The target is valyl-tRNA synthetase from Actinomycetes, possibly just one domain of it: MSFQAYLDTIEEKTGLTPRQLIEIAQSRGYDDASVKAGVILDWLKADYGLGRGHGMALVHVIKRGPQIDAKHVGTTGSHSDESDVLWLDGKATKPA

The starting design is a 93-residue minibinder: DYEIDYDDSDGNIDKFVNAVVKVANKKKDSKIRIVKVLNVTYSDDDDEYAFVLIKAIVEDKNGKEEIRDIGFFVAKYKDGGKIKYKLLEVEEP

Predicted structure:
Amino acid sequence: MSFQAYLDTIEEKTGLTPRQLIEIAQSRGYDDASVKAGVILDWLKADYGLGRGHGMALVHVIKRGPQIDAKHVGTTGSHSDESDVLWLDGKATKPA
Amino acid sequence: DYEIDYDDSDGNIDKFVNAVVKVANKKKDSKIRIVKVLNVTYSDDDDEYAFVLIKAIVEDKNGKEEIRDIGFFVAKYKDGGKIKYKLLEVEEP
């Protein structure tokens, strides 16, 4: 699963699960609707060395949770991949 | 030349993805071909950034084709009152 693969790489690079990173972002107030994605992306780059493509995967889950649906691909229909719920609790606990 | 030639009034996601890949191919002098659009994600309600994710066929320097997932980080911005798009980064998982 391609979107999930971005989250998996983030865990490999940072040593933190996506949920742990979301909790840190929440402690900074980054789940607030008023916080622009650029602020979050800059933080992820500065503190964790993450590229903006990988950072966008975290922006999504920070702001919208683990669900991927058709609203994120515009109005022309669904272009979501095979899974519509992302796993946030780390690669070691991922269901088989 | 990173500007994406796309008219947002159309709202056609397939046209947008094609335009993004066309710019990436020109910038990188590459031959990325779209197999399937996997996801298009926007950064928030302001749509400040878009992340385009595709399954693609890429051609290496020897002409061998590989299937890869490729992500494209795209900025949405206003210039002279018009909405414009710029390809900023290309990342694989």

The site has a helical part, which includes target S2, F3, Y6, L41, R52, G53, H54 and M56, and a loop running through target K71 to H79. The binder lays its sheet against the helices, using Y49, F51, L53 and F73, while its first strand and first helix meet the loop. Every structure and outcome here reflects a computed picture of the interface, and nothing has been measured in a laboratory. Each round mutates the incumbent, the best design so far.

Round 1 makes S30->T, in a binder loop with no lasting target contact. The predicted effect is neutral, and the starting design stays. Threonine finds no partner either.

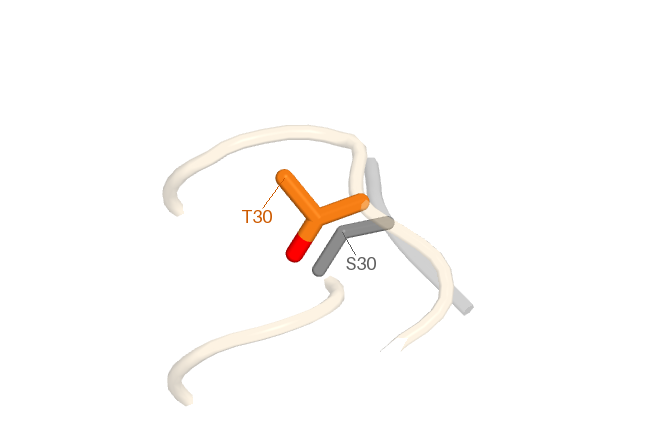
S30->T, with the old side chain gray and the new one orange; target residues, blue in close-ups, are too distant to appear here. Each close-up shows one of several predicted models, with close polar atoms joined by dashes; only those that persist from model to model count as bonds in the text.

Round 2 makes E91->K in the fourth strand. The glutamate lies against target G51, G53 and H54, hydrogen bonding to H54 and to the backbone from R52 to H54, while its own backbone bonds to target Y6. Predicted affinity is far lower, and the mutation is dropped. The lysine variant cannot be placed reliably on the target. Glutamate probably accepts hydrogen bonds from backbone NH groups here, which a positively charged lysine side chain cannot do.

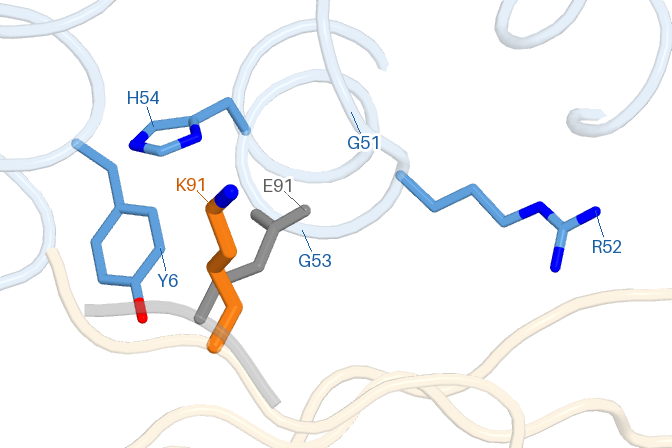
E91->K with target Y6, G51, R52, G53 and H54.

Round 3 tries L38->E in the first strand, where leucine shares a backbone hydrogen bond with target D81. The predicted effect is positive, and this becomes the incumbent. E38 rests against target S2. Binder I13 gains contact with target H72, and binder D14 with target G74 and T75, while binder P93 loses hydrogen bonds. A polar residue may suit this edge better, or the gain may come from closer engagement of the target loop.

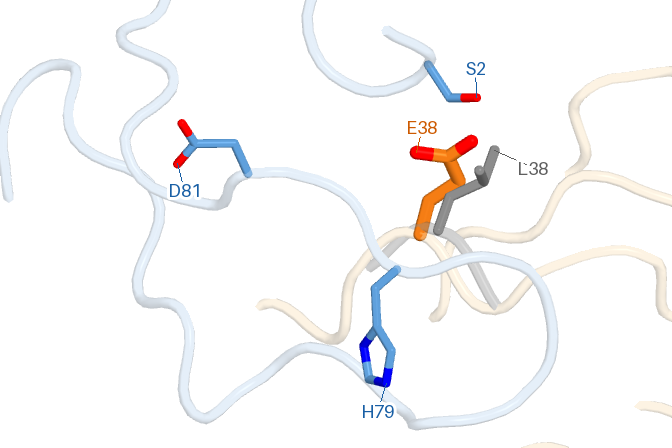
L38->E with target S2, H79 and D81.

Round 4 pairs V40->S with A50->V. V40 bonds backbone to backbone with target H72, and A50 grazes target M56. Together they are expected to hurt, so neither is kept. S40 retains the bond and V50 has no stable contact. Binder T41 and Y42 lose their packing on target H60 and H72, respectively. Serine's weaker preference for strands or valine's added bulk could disturb the sheet.

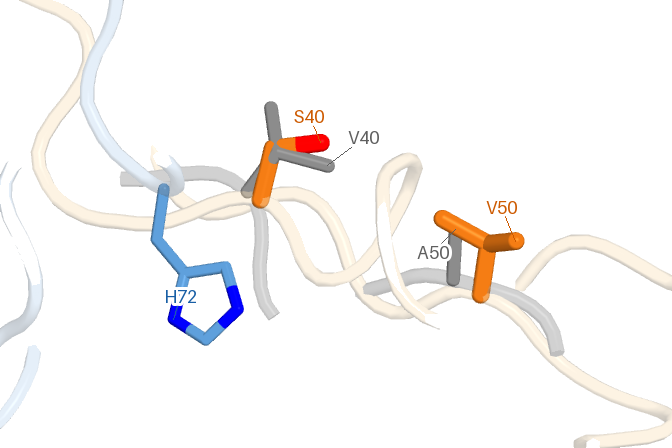
V40->S and A50->V with target H72.

Round 5 makes K76->R at a third-strand position that does not engage the target. Predicted affinity holds level, and the incumbent stays. Arginine preserves the charge and adds no contact.

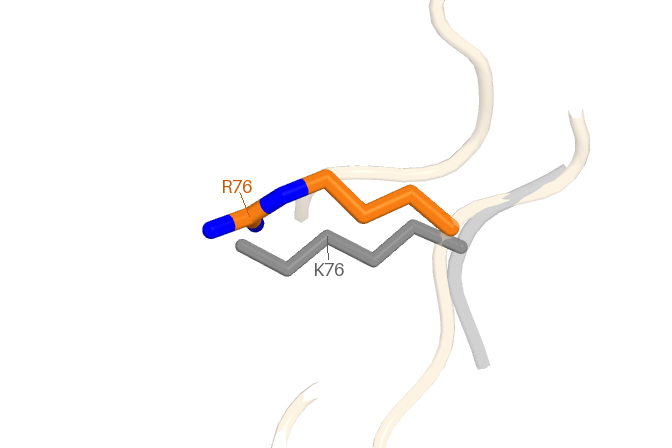
K76->R, with no target residue near enough to draw.

Round 6 combines I34->S and Y42->R in the first strand. I34 brushes target T76, and Y42 leans on target H72. Predicted affinity is lower, and both are discarded. The binder shifts: R42 hydrogen bonds to the backbone of target G74, T75 and G77, and S34 is out of contact. Binder D14 leaves target G74 and T75 and sits near the likewise negative target D81. New hydrogen bonds apparently do not pay for the rearrangement, though either mutation could be responsible.

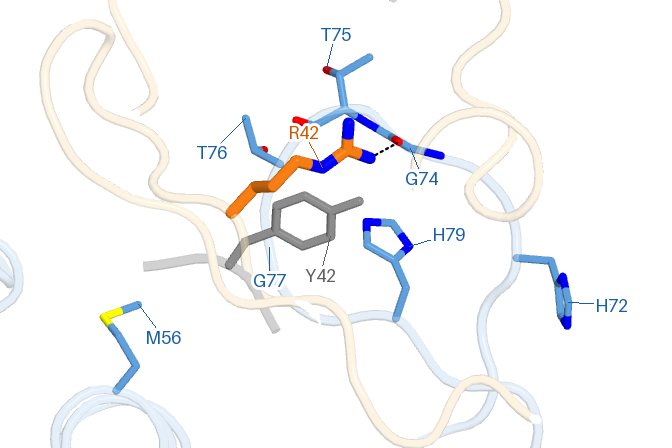
Y42->R with target M56, H72, G74, T75 and G77.

Round 7 brings T41->I and L53->I. T41, in the first strand, touches target H60, and L53, in the second, covers target S2, F3 and Y6. The pair is expected to help and is carried forward. I41 now meets target F3 and M56, while I53 keeps leucine's partners. Extra hydrophobic packing at position 41 is a plausible cause, but neither mutation is tested alone.

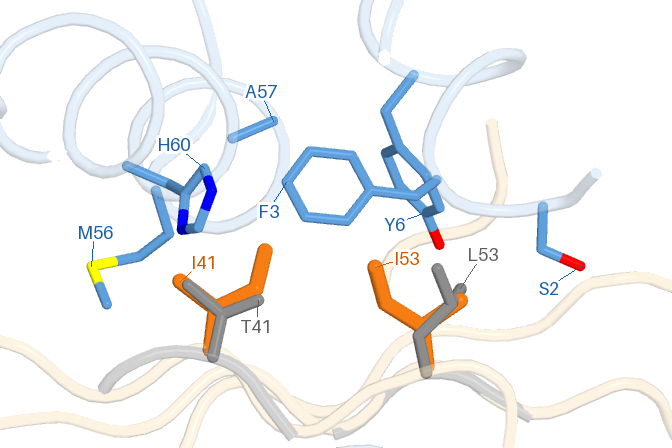
T41->I and L53->I with target S2, F3, Y6, M56 and H60.

Round 8 tests D14->T and E91->Q. D14, on the first helix, hydrogen bonds to target T75 and T76, and E91 to target G53 and H54. Predicted affinity is about the same, so the incumbent remains. T14 lets go of the loop, whereas Q91 preserves glutamate's hydrogen bonds. Read alongside the lysine result, this suggests that position 91 needs an acceptor more than a negative charge.

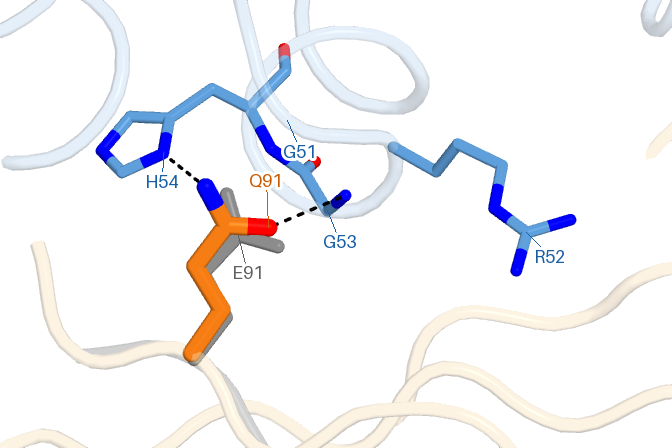
E91->Q with target G51, R52, G53 and H54.

Round 9 joins Y49->F to I70->R. Y49 sits against target L41 and M56, and I70 only skims target Y6. The predicted effect is neutral, and neither is adopted. Both replacements keep those contacts, so the ring at position 49 seems to matter more than its hydroxyl.

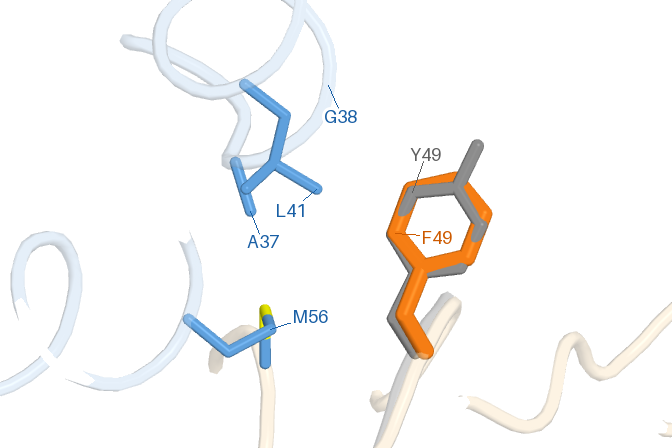
Y49->F with target A37, G38, L41 and M56.

Round 10 makes D69->N in the third strand, where aspartate hydrogen bonds to target S2. This is expected neither to help nor to hurt, and D69 stays. Asparagine still touches that serine without the bond, which appears dispensable, although a new salt bridge from binder D44 to target R64 may compensate.

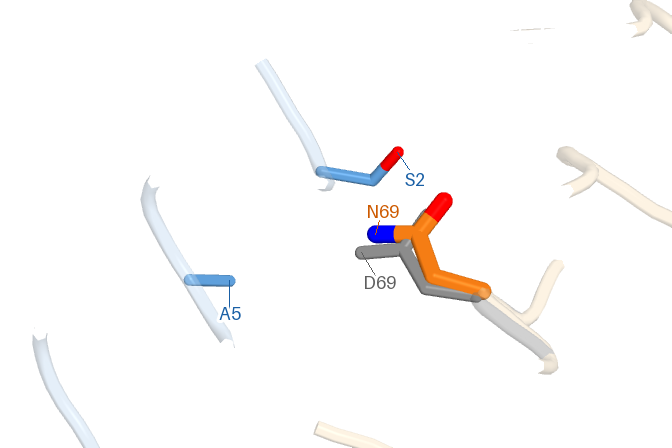
D69->N with target S2 and A5.

Round 11 combines D1->G and V37->I. D1 has no regular partner, while V37 lies against target V73 and T76 and pairs with the latter's backbone. Predicted affinity is higher, and both enter the incumbent. G1 remains free and I37 has the same partners as valine, so the contacts do not explain the gain. The larger side chain may fit the loop more snugly, but the glycine could also contribute.

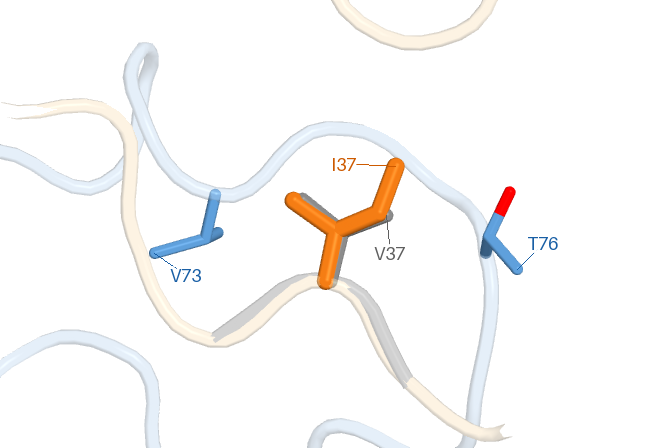
V37->I with target V73 and T76.

Round 12 repeats S30->T on the new incumbent, where the serine is still off the interface. Predicted affinity barely moves, and serine is retained. Threonine again makes no lasting contact.

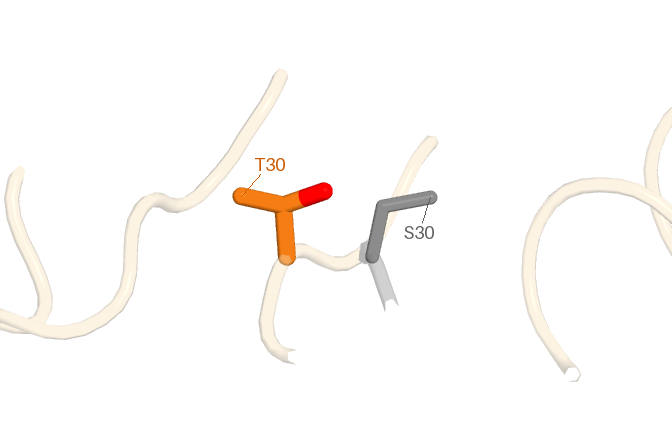
S30->T, with no target residue in drawing range.

Round 13 makes K27->H and K28->M, at first-helix positions that do not engage the target. The predicted effect is negligible, and the lysines stay. Neither replacement reaches a partner.

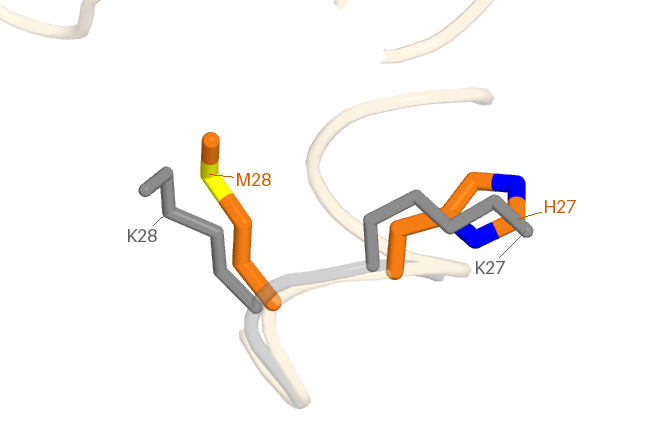
K27->H and K28->M, with no target residue close enough to show.

Round 14 tries K86->R, at a fourth-strand position outside the interface. Predicted affinity is essentially unchanged, as is the incumbent. The arginine also goes unpartnered.

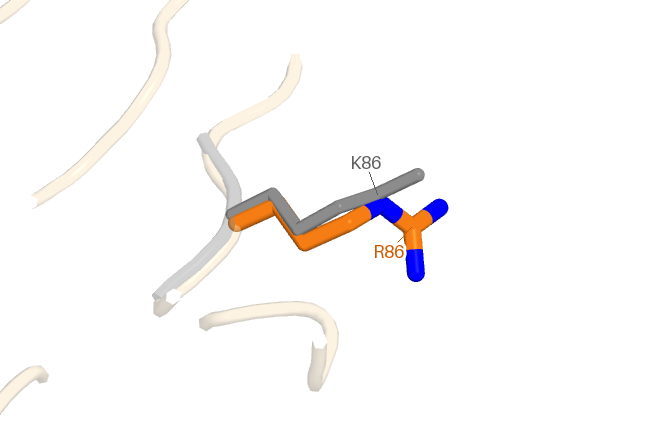
K86->R, with the target too distant to draw.

Round 15 makes I70->V, where isoleucine lightly touches target Y6. No real change in affinity is predicted, and I70 remains. Valine's contact is just as faint. Since arginine is also tolerated, this side chain probably contributes little.

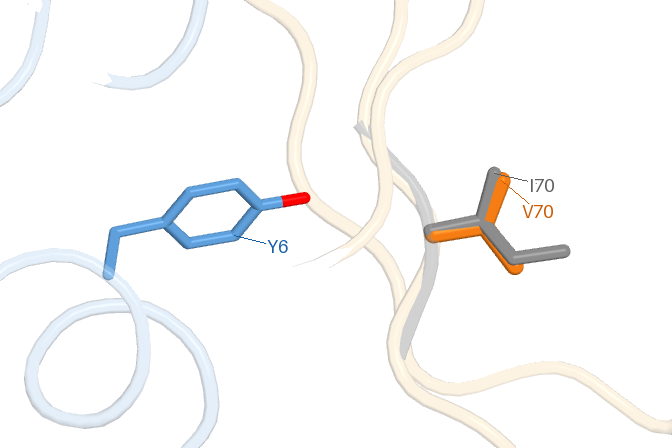
I70->V with target Y6.

Round 16 pairs V23->T with K36->E. Binder V23 is off the interface, while binder K36 lies along target G77 and H79 and bonds to the backbone of target S78. The predicted effect is neutral, and the pair is set aside. T23 makes no contact, and E36 stays on the loop, now hydrogen bonding to target H79. Positive charge seems unnecessary here.

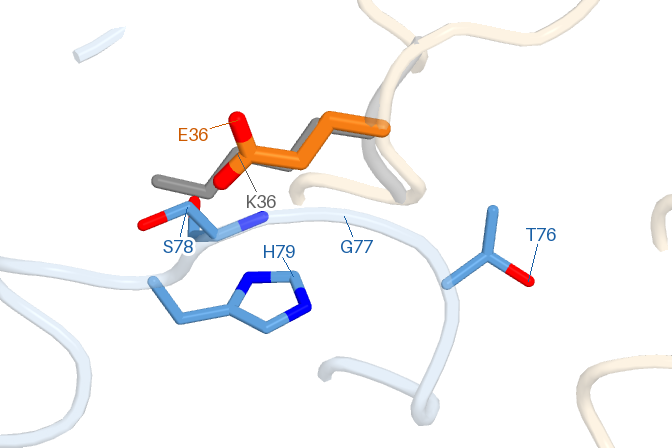
Binder K36->E with target T76, G77, S78 and H79.

Round 17 tests S9->K in a loop and V23->T in the first helix, neither in regular contact with the target. Predicted affinity is similar, and the incumbent stands. The new residues also stay out of the interface.

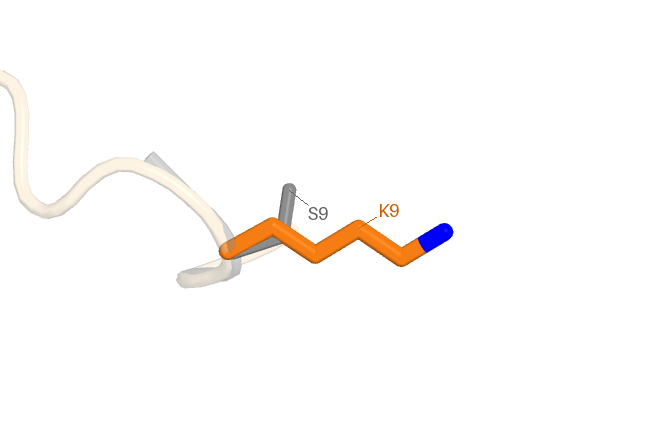
S9->K, with no target residue near enough to appear.

Round 18 combines D14->Y and I53->F. D14 holds target G74 to T76, and I53 covers target S2, F3 and Y6. The predicted effect is negative, and both are rejected. Y14 merely brushes target V73, F53 loses target S2, and binder I13 and K36 lose some loop contacts. Because D14->T gives up the same bonds without a net penalty, added aromatic bulk at one or both positions is the likelier cause.

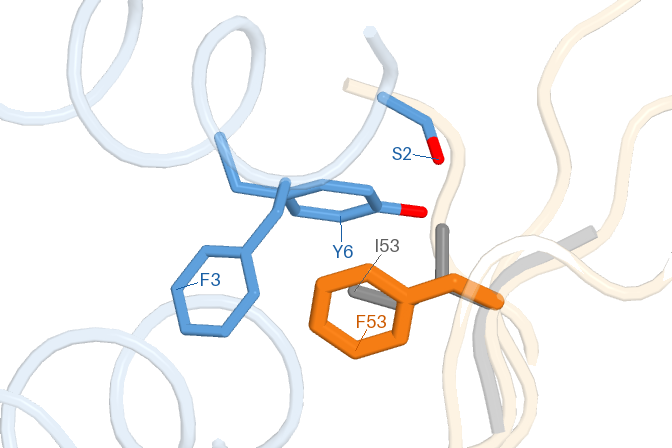
I53->F with target S2, F3 and Y6.

Round 19 makes K36->S and K61->E. Binder K36 contacts target G77 to H79, while K61 sits in a loop with no target partner. Predicted affinity stays about level, and neither is kept. S36 touches only target G77, E61 remains free, and binder K55 gains a hydrogen bond to target S2. The long side chain at position 36 appears optional.

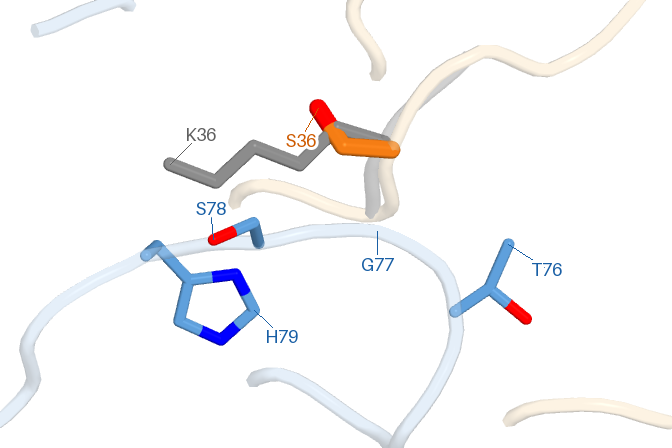
Binder K36->S with target T76, G77, S78 and H79.

The best design is the incumbent from round 11, which carries D1->G, V37->I, L38->E, T41->I and L53->I. Its interface is modelled with confidence, and its predicted affinity is far higher than at the start: GYEIDYDDSDGNIDKFVNAVVKVANKKKDSKIRIVKIENVIYSDDDDEYAFVIIKAIVEDKNGKEEIRDIGFFVAKYKDGGKIKYKLLEVEEP

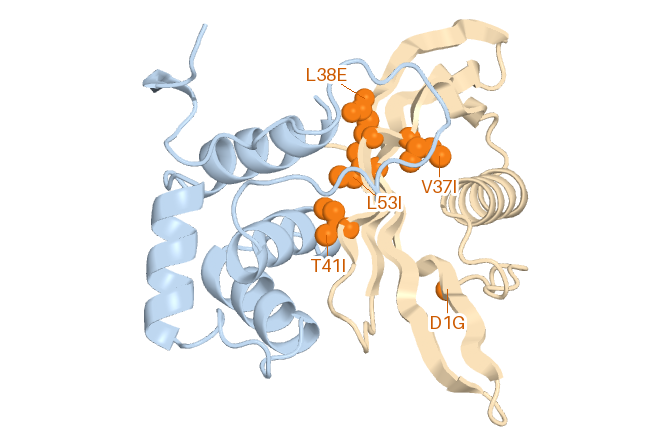
The final complex, with the target pale blue, the binder pale orange and the side chains that differ from the start as orange spheres.

Against this target, the predictions favor a hydrophobic sheet face over target F3, Y6, L41 and M56. That means isoleucines at binder positions 41 and 53, favored as a pair, and either tyrosine or phenylalanine at 49, alongside binder F51 and F73, which are never varied. Binder position 91 appears to need a hydrogen bond acceptor, glutamate or glutamine, for target G53 and H54. Glutamate is favored over leucine at binder position 38, beside target S2. Along the target loop, binder I37 and V40 supply backbone pairing, with I37 favored in the company of G1, while position 36 accepts varied polar residues.

The predictions argue most strongly against lysine at binder position 91. They also disfavor three pairs: aromatics at 14 and 53, serine at 40 with valine at 50, and serine at 34 with arginine at 42. Mutations confined to positions away from the interface bring no predicted gain.